The target is a CopG family ribbon-helix-helix protein from a Thorarchaeota archaeon, and the sequence used may be just one domain of it. Its binding site lies mostly on beta strands, where hydrophobic side chains sit beside a stretch rich in serine and histidine.

Target sequence: MPVVAISMSKEEKAELDALWKEGGFSNRSEVMRHALQSLLSQNRTLEQMRGVVTALVAVELQRGRSEKAQCSEVQHEFAHLITSSLHSHSTMGGCYEIMIVTGDAEDVRMMVKRLRGSKEVVNIHVNFVGG

The starting design was a helical minibinder of 84 residues: SNEDFYPQLKRAMKNMSPKDQKKLAIIIHDFLKNMYLSDGRKDYAQEMQEGIKVLQAIADDDPNIKKVIDEEMKKLNEVIKRYQ

Predicted complex (target, then binder):
Amino acid sequence: MPVVAISMSKEEKAELDALWKEGGFSNRSEVMRHALQSLLSQNRTLEQMRGVVTALVAVELQRGRSEKAQCSEVQHEFAHLITSSLHSHSTMGGCYEIMIVTGDAEDVRMMVKRLRGSKEVVNIHVNFVGG
Amino acid sequence: SNEDFYPQLKRAMKNMSPKDQKKLAIIIHDFLKNMYLSDGRKDYAQEMQEGIKVLQAIADDDPNIKKVIDEEMKKLNEVIKRYQ
Repeated sequence: MPVVAISMSKEEKAELDALWKEGGFSNRSEVMRHALQSLLSQNRTLEQMRGVVTALVAVELQRGRSEKAQCSEVQHEFAHLITSSLHSHSTMGGCYEIMIVTGDAEDVRMMVKRLRGSKEVVNIHVNFVGG
Repeated sequence: SNEDFYPQLKRAMKNMSPKDQKKLAIIIHDFLKNMYLSDGRKDYAQEMQEGIKVLQAIADDDPNIKKVIDEEMKKLNEVIKRYQ
């Protein structure tokens, strides 16, 4: 059985420990496998979309100066897909960028992958409307 | 910018089928609800009220959608009240 070592922040570790101890999981590895399966399912849905699609794409951004550079760059590069956007601030220390995108599924996939790879993105949500 | 959000969204939604308008309204409602629950904050109430205005604009365009939108707005308002 292959073993993988993963580094994480103290806050991430504390949240992981809370999930497995109080969230009905047997151990940290079970939490991680479940999270991976969720991500794989989302990615499979994204990869299966064809033609022109409309989606809600929402990103949770870490507070700070870095959150402005990469997310703004992706939005600029893919501006032709964005039909509407909302920027909202969380008093918990981050912010949300909520976008309605419409375009070819491959372009939407590329935008999502660029956002997912951005360092200031804490979380990303993608929901398809039509296609 | 945020100041342009509703005009842009309204224009986009007017070009959608009634089915897609309804589906988008449900997605927006679910996301806003989850944002408040995940963040645990009442200070998003203004953003939630803006979301309700979007849902109202959709309902005004189609009476058949109105029932679904009214139900989603009631659910959203109950969430807001719980955190006020």

All structures and outcomes here come from a computed model, so they are plausible but have not been measured.

At the start, the binder's first helix lay along target residues Ser84 to His87, while its second crossed target Leu56, Ala58, Ile98 and Val129. Each candidate was built from, and compared with, the current lead, the best design up to that point.

Per the model, swapping binder Gln8 to Asn probably lowered affinity. Gln8 had rested against target Ser84, and the variant had no reliable pose. Asparagine keeps the amide but is one carbon shorter, so reach may have mattered.

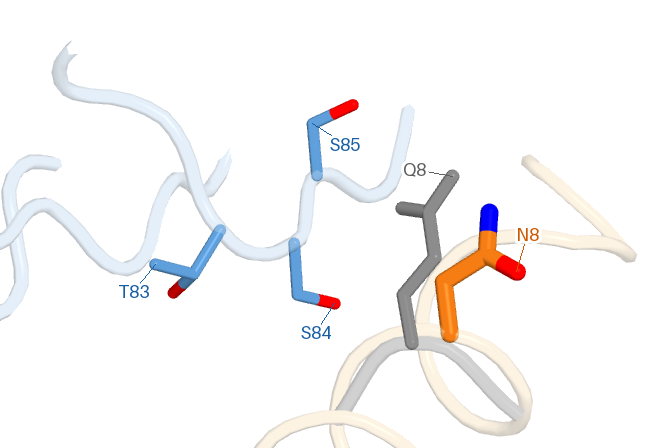
Gln8 to Asn, overlaid on the earlier pose near target Thr83, Ser84 and Ser85, with the old side chain gray, the new one orange and target residues blue. The close-ups each come from a single predicted structure, whose polar contacts are dashed; the description keeps to bonds found in a majority of the models.

The predicted verdict on binder Phe31 to Leu was reduced binding. The ring, on the second helix, had lain against target Ala58, Ile98 and His125; with leucine, the model could not place the binder confidently. Leucine is also hydrophobic, but probably lacked the breadth to cover this patch.

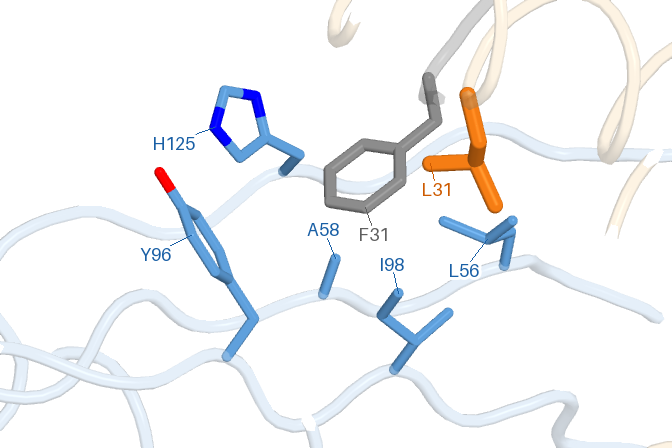
Phe31 to Leu, overlaid on the earlier pose by target Ala58, Ile98 and His125.

Should binder Gln8 to Met and Phe31 to Met be adopted together, the target was expected to be held more weakly. The amide beside target Ser84 and the ring over target Ile98 both gave way to flexible, nonpolar chains, and no dependable pose emerged. Either swap could have been responsible.

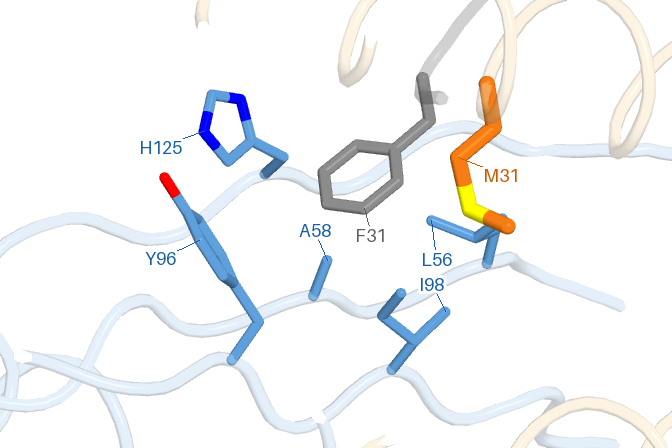
Phe31 to Met, overlaid on the earlier pose by target Ala58, Ile98 and His125.

The modelled interaction benefited from binder Ala12 to Thr with Leu76 to Met, and this candidate became the current lead. Ala12, on the first helix, had only grazed target Thr83, whereas threonine's hydroxyl allowed a hydrogen bond to it. Position 76, on the fourth helix, had no lasting target contact either way. Binder Met16, Ile28 and Met35 also gained packing on target Thr54, Ile100 and Ile98, respectively. The hydrogen bond is an appealing explanation, but neither swap was tested alone.

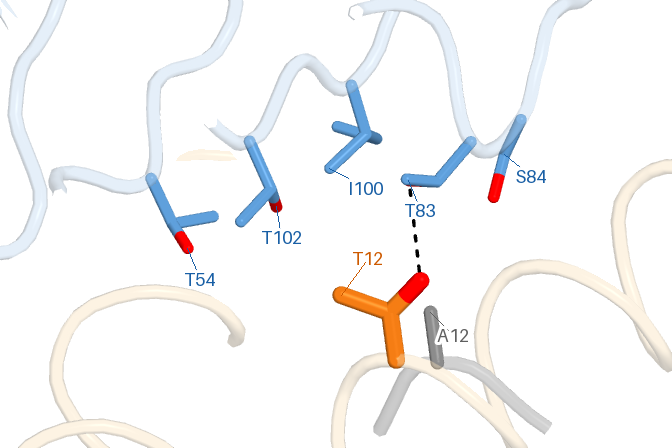
Ala12 to Thr near target Thr83 and Ser84.

According to the model, binder Ala25 to Leu probably boosted affinity greatly, and it was carried forward. Neither residue made steady contact with the target, although neighbouring binder Leu24 now reached target Ile100. The larger side chain may have steadied the second helix within the binder, an indirect effect that the contacts alone cannot establish.

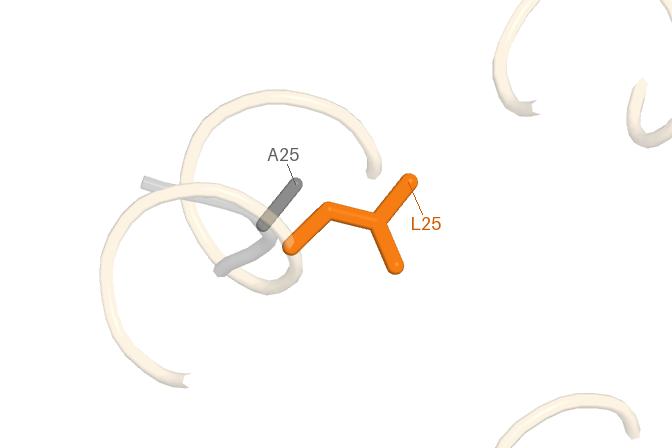
Ala25 to Leu, with no target residue close enough to draw.

For binder Ser38 to Lys, the computed verdict was reduced binding. This second-helix position had no persistent target partner before or after. Binder Ile28 gained contact with target Leu56, and binder Tyr44 with target Ser88, so the contacts did not explain the decline.

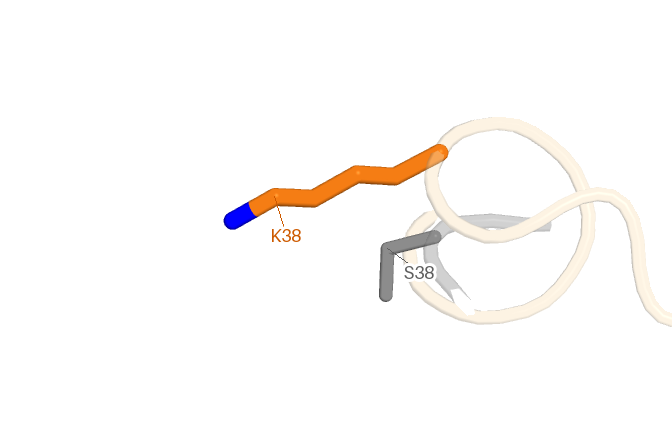
Ser38 to Lys, with the old binder overlaid on the new pose and no target residue close enough to draw.

With binder Phe31 to Gln and Asp39 to His, the target was predicted to be held far more weakly. Glutamine touched the same target residues as the ring had, now including Leu56, but put a polar amide on a largely hydrophobic patch. Asp39 had hydrogen-bonded to target Ser90 and Thr91; histidine kept a backbone bond to Thr91 and otherwise turned to target Tyr96. Both swaps plausibly hurt, in unknown proportions.

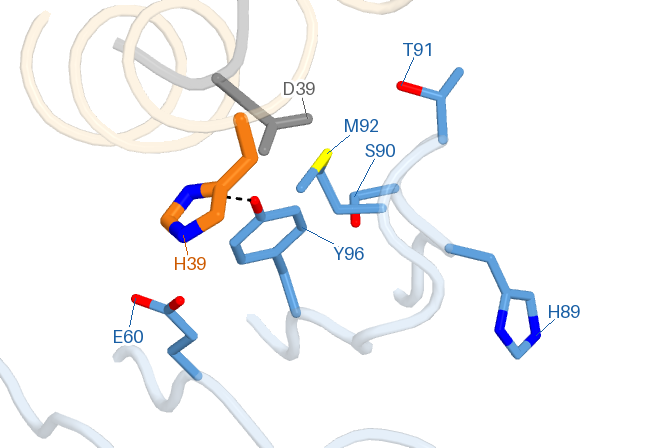
Asp39 to His near target Ser90, Thr91 and Tyr96.

The predicted interaction suffered badly in the candidate combining binder Asn2 to His and Phe31 to Met. Histidine still lay against target Leu86 but lost asparagine's hydrogen bond to the backbone of target His87. Methionine kept target Leu56, Ala58 and His125 but missed Ile98. With both helices altered, the cost could not be assigned to one swap.

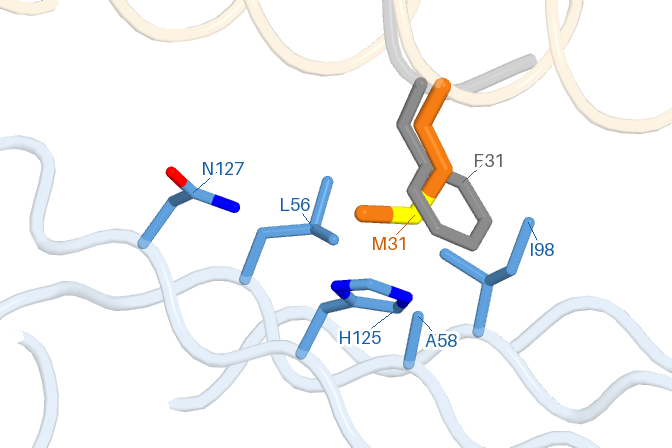
Phe31 to Met among target Leu56, Ala58, Ile98 and His125.

By the model's estimate, binder Ile28 to Met with Met73 to Ala probably raised affinity, and the pair entered the current lead. On the second helix, Ile28 had touched target Ile100, and the longer methionine reached target Leu56 as well. Position 73, on the fourth helix, had no steady target contact in either form. Binder Gln8 and Thr12 gained hydrogen bonds to target Ser84, while binder Met16 and Asp20 lost packing on target Val129. This comparison could not separate the two swaps.

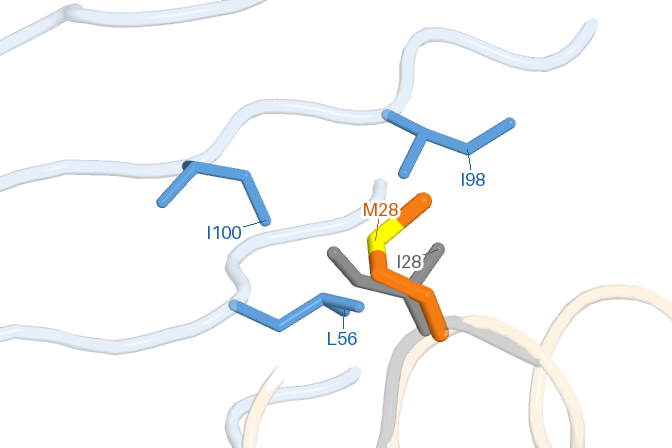
Ile28 to Met near target Leu56, Ile98 and Ile100.

The model's verdict on binder Ser38 to Lys, in this new background, was essentially unchanged binding, and the current lead stayed. Where serine had no stable partner, lysine formed a salt bridge with target Glu60. Exposed charges pair at the cost of shedding water, which may be why the bridge brought no clear benefit.

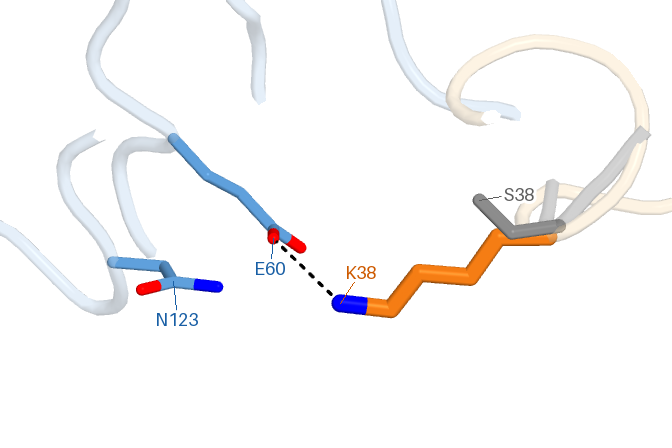
Ser38 to Lys near target Glu60 and Asn123.

Were binder Met28 to Ile and Asn64 to Asp adopted, the target was expected to be held much more weakly. Isoleucine kept target Ile100 but gave up Leu56, and the bonds from binder Gln8 and Thr12 to target Ser84 disappeared. Position 64, on the fourth helix, made no sustained target contact as either residue.

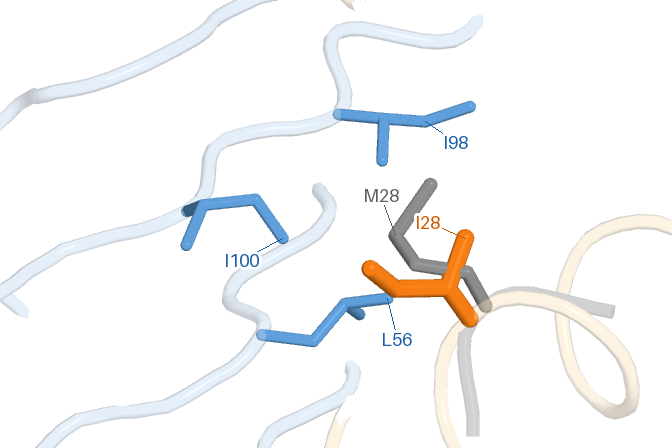
Met28 to Ile, from the double swap, near target Leu56, Ile98 and Ile100.

The computed interaction was about the same with binder Met28 to Ile alone, so Met28 was retained. The same contacts with target Leu56 and Ser84 were lost, while binder Phe5 regained target Ile100, and binder Met16 and Asp20 regained target Val129. This comparison implicated Asp64 in the preceding drop, perhaps through an effect of its charge on the binder's fold. It also suggested that Ala73 had contributed to the earlier gain.

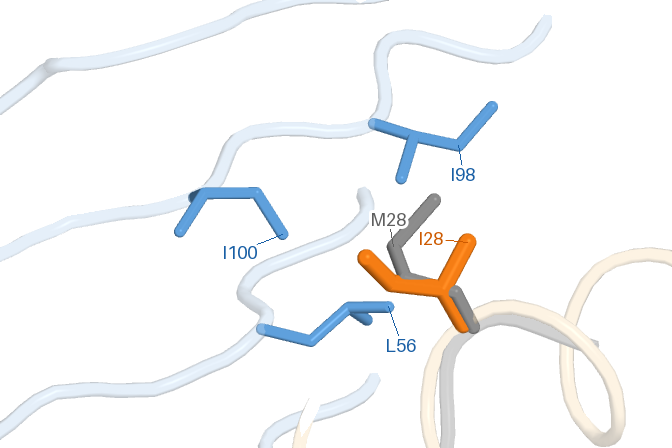
Met28 to Ile, as a single swap, near target Leu56, Ile98 and Ile100.

Per the model, binder Asp39 to Asn probably lowered affinity sharply. The hydrogen bonds to target Ser90 and Thr91 were replaced by bonding to target Tyr96, and binder Met35 lost target Ile98. Asparagine is nearly the same size as aspartate but is neutral, with a donor in place of an acceptor oxygen. As histidine had also turned toward Tyr96, the carboxylate appeared to be what suited this hydroxyl-rich spot.

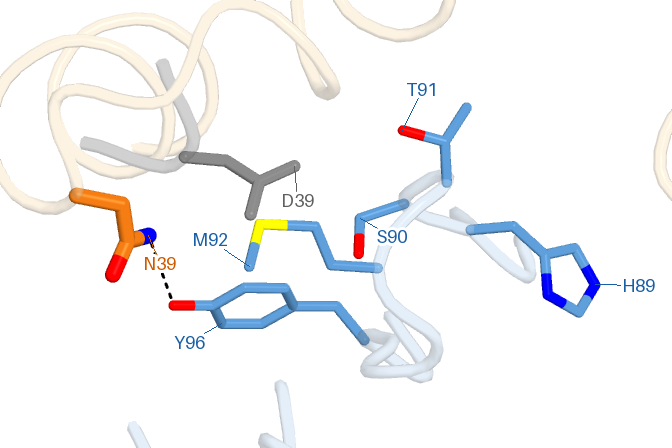
Asp39 to Asn near target Ser90, Thr91 and Tyr96.

The predicted verdict on binder Asp20 to Trp was greatly reduced binding. Asp20, early in the second helix, had only brushed target Val129, Gly130 and Gly131, and the variant had no trustworthy pose. The bulky ring may have crowded this edge, or the helix may have missed an aspartate that stabilized its start.

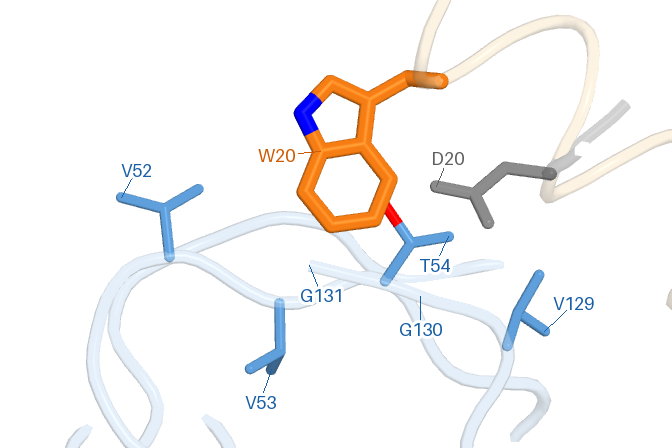
Asp20 to Trp, overlaid on the earlier pose near target Val129, Gly130 and Gly131.

Should binder Ile27 to Pro and Arg41 to Gly be adopted, a far weaker hold on the target was expected. Ile27 had packed against target Leu56, Asn127 and Val129, of which proline kept only Asn127. Arg41, in a loop, had hydrogen-bonded to target Ser88 and leaned on target Thr91; glycine did neither. The pose also shifted. Proline disrupts helices and glycine loosens loops, so either could have contributed.

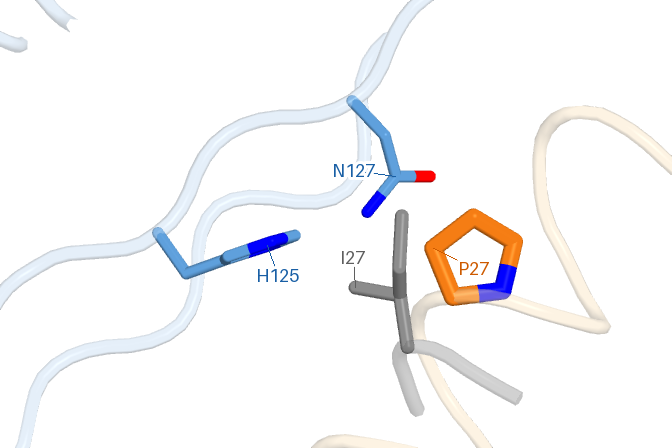
Ile27 to Pro near target His125 and Asn127, with the old binder overlaid on the new pose.

The modelled interaction suffered greatly with binder Leu24 to Phe and Phe31 to Leu. Phe24 added target Leu56 to leucine's contacts with Ile100 and Val129, but Leu31 lost target Ile98, and binder Gln8 and Leu9 lost backbone bonds to target Ser84. A ring at 24 apparently could not replace the ring at 31, though its own effect was not isolated.

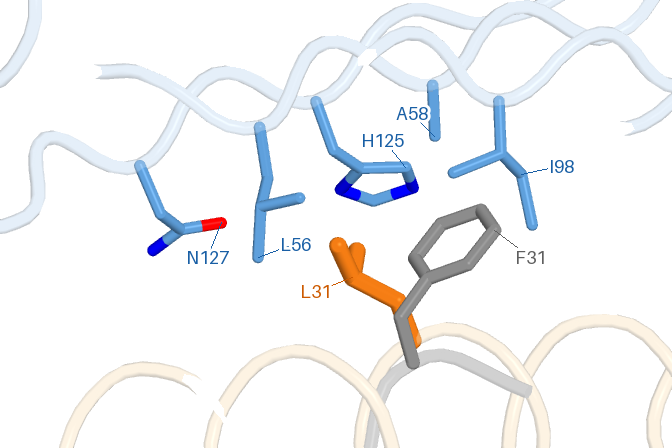
Phe31 to Leu among target Leu56, Ala58, Ile98 and His125.

The best design overall carried Ala12 to Thr, Ala25 to Leu, Ile28 to Met, Met73 to Ala and Leu76 to Met. It was predicted to bind far better than the start, with a confidently modelled interface.

Final sequence: SNEDFYPQLKRTMKNMSPKDQKKLLIIMHDFLKNMYLSDGRKDYAQEMQEGIKVLQAIADDDPNIKKVIDEEAKKMNEVIKRYQ

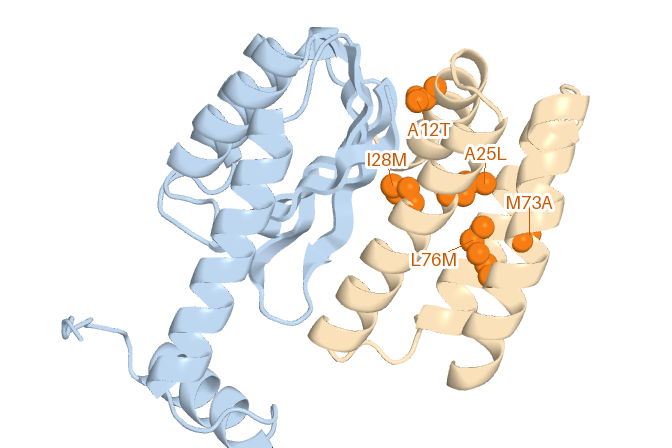
The final complex, with the target pale blue, the binder pale orange and side chains that differ from the start as orange spheres.

For this target, the predictions favored a hydrophobic second helix with polar contacts on either side. They favored phenylalanine at binder position 31, over target Leu56, Ala58, Ile98 and His125, supported by binder Leu24, Ile27, Met35 and either methionine or isoleucine at 28. They favored aspartate at 39 for target Ser90 and Thr91. Binder Asn2, Gln8, Thr12 and Arg41 supplied hydrogen bonds along target Thr83 to Ser88, although only Gln8 among them was tested alone. Away from the interface, binder Leu25 was strongly favored, and Ala73 and Met76 came with predicted gains.

The predictions argued against smaller or polar residues at binder position 31, losing the carboxylate at 39, shortening Gln8 and placing tryptophan at 20. Aspartate at 64 and the pairing of proline at 27 with glycine at 41 were also disfavored, and lysine at 38 offered no predicted advantage even when it formed a salt bridge.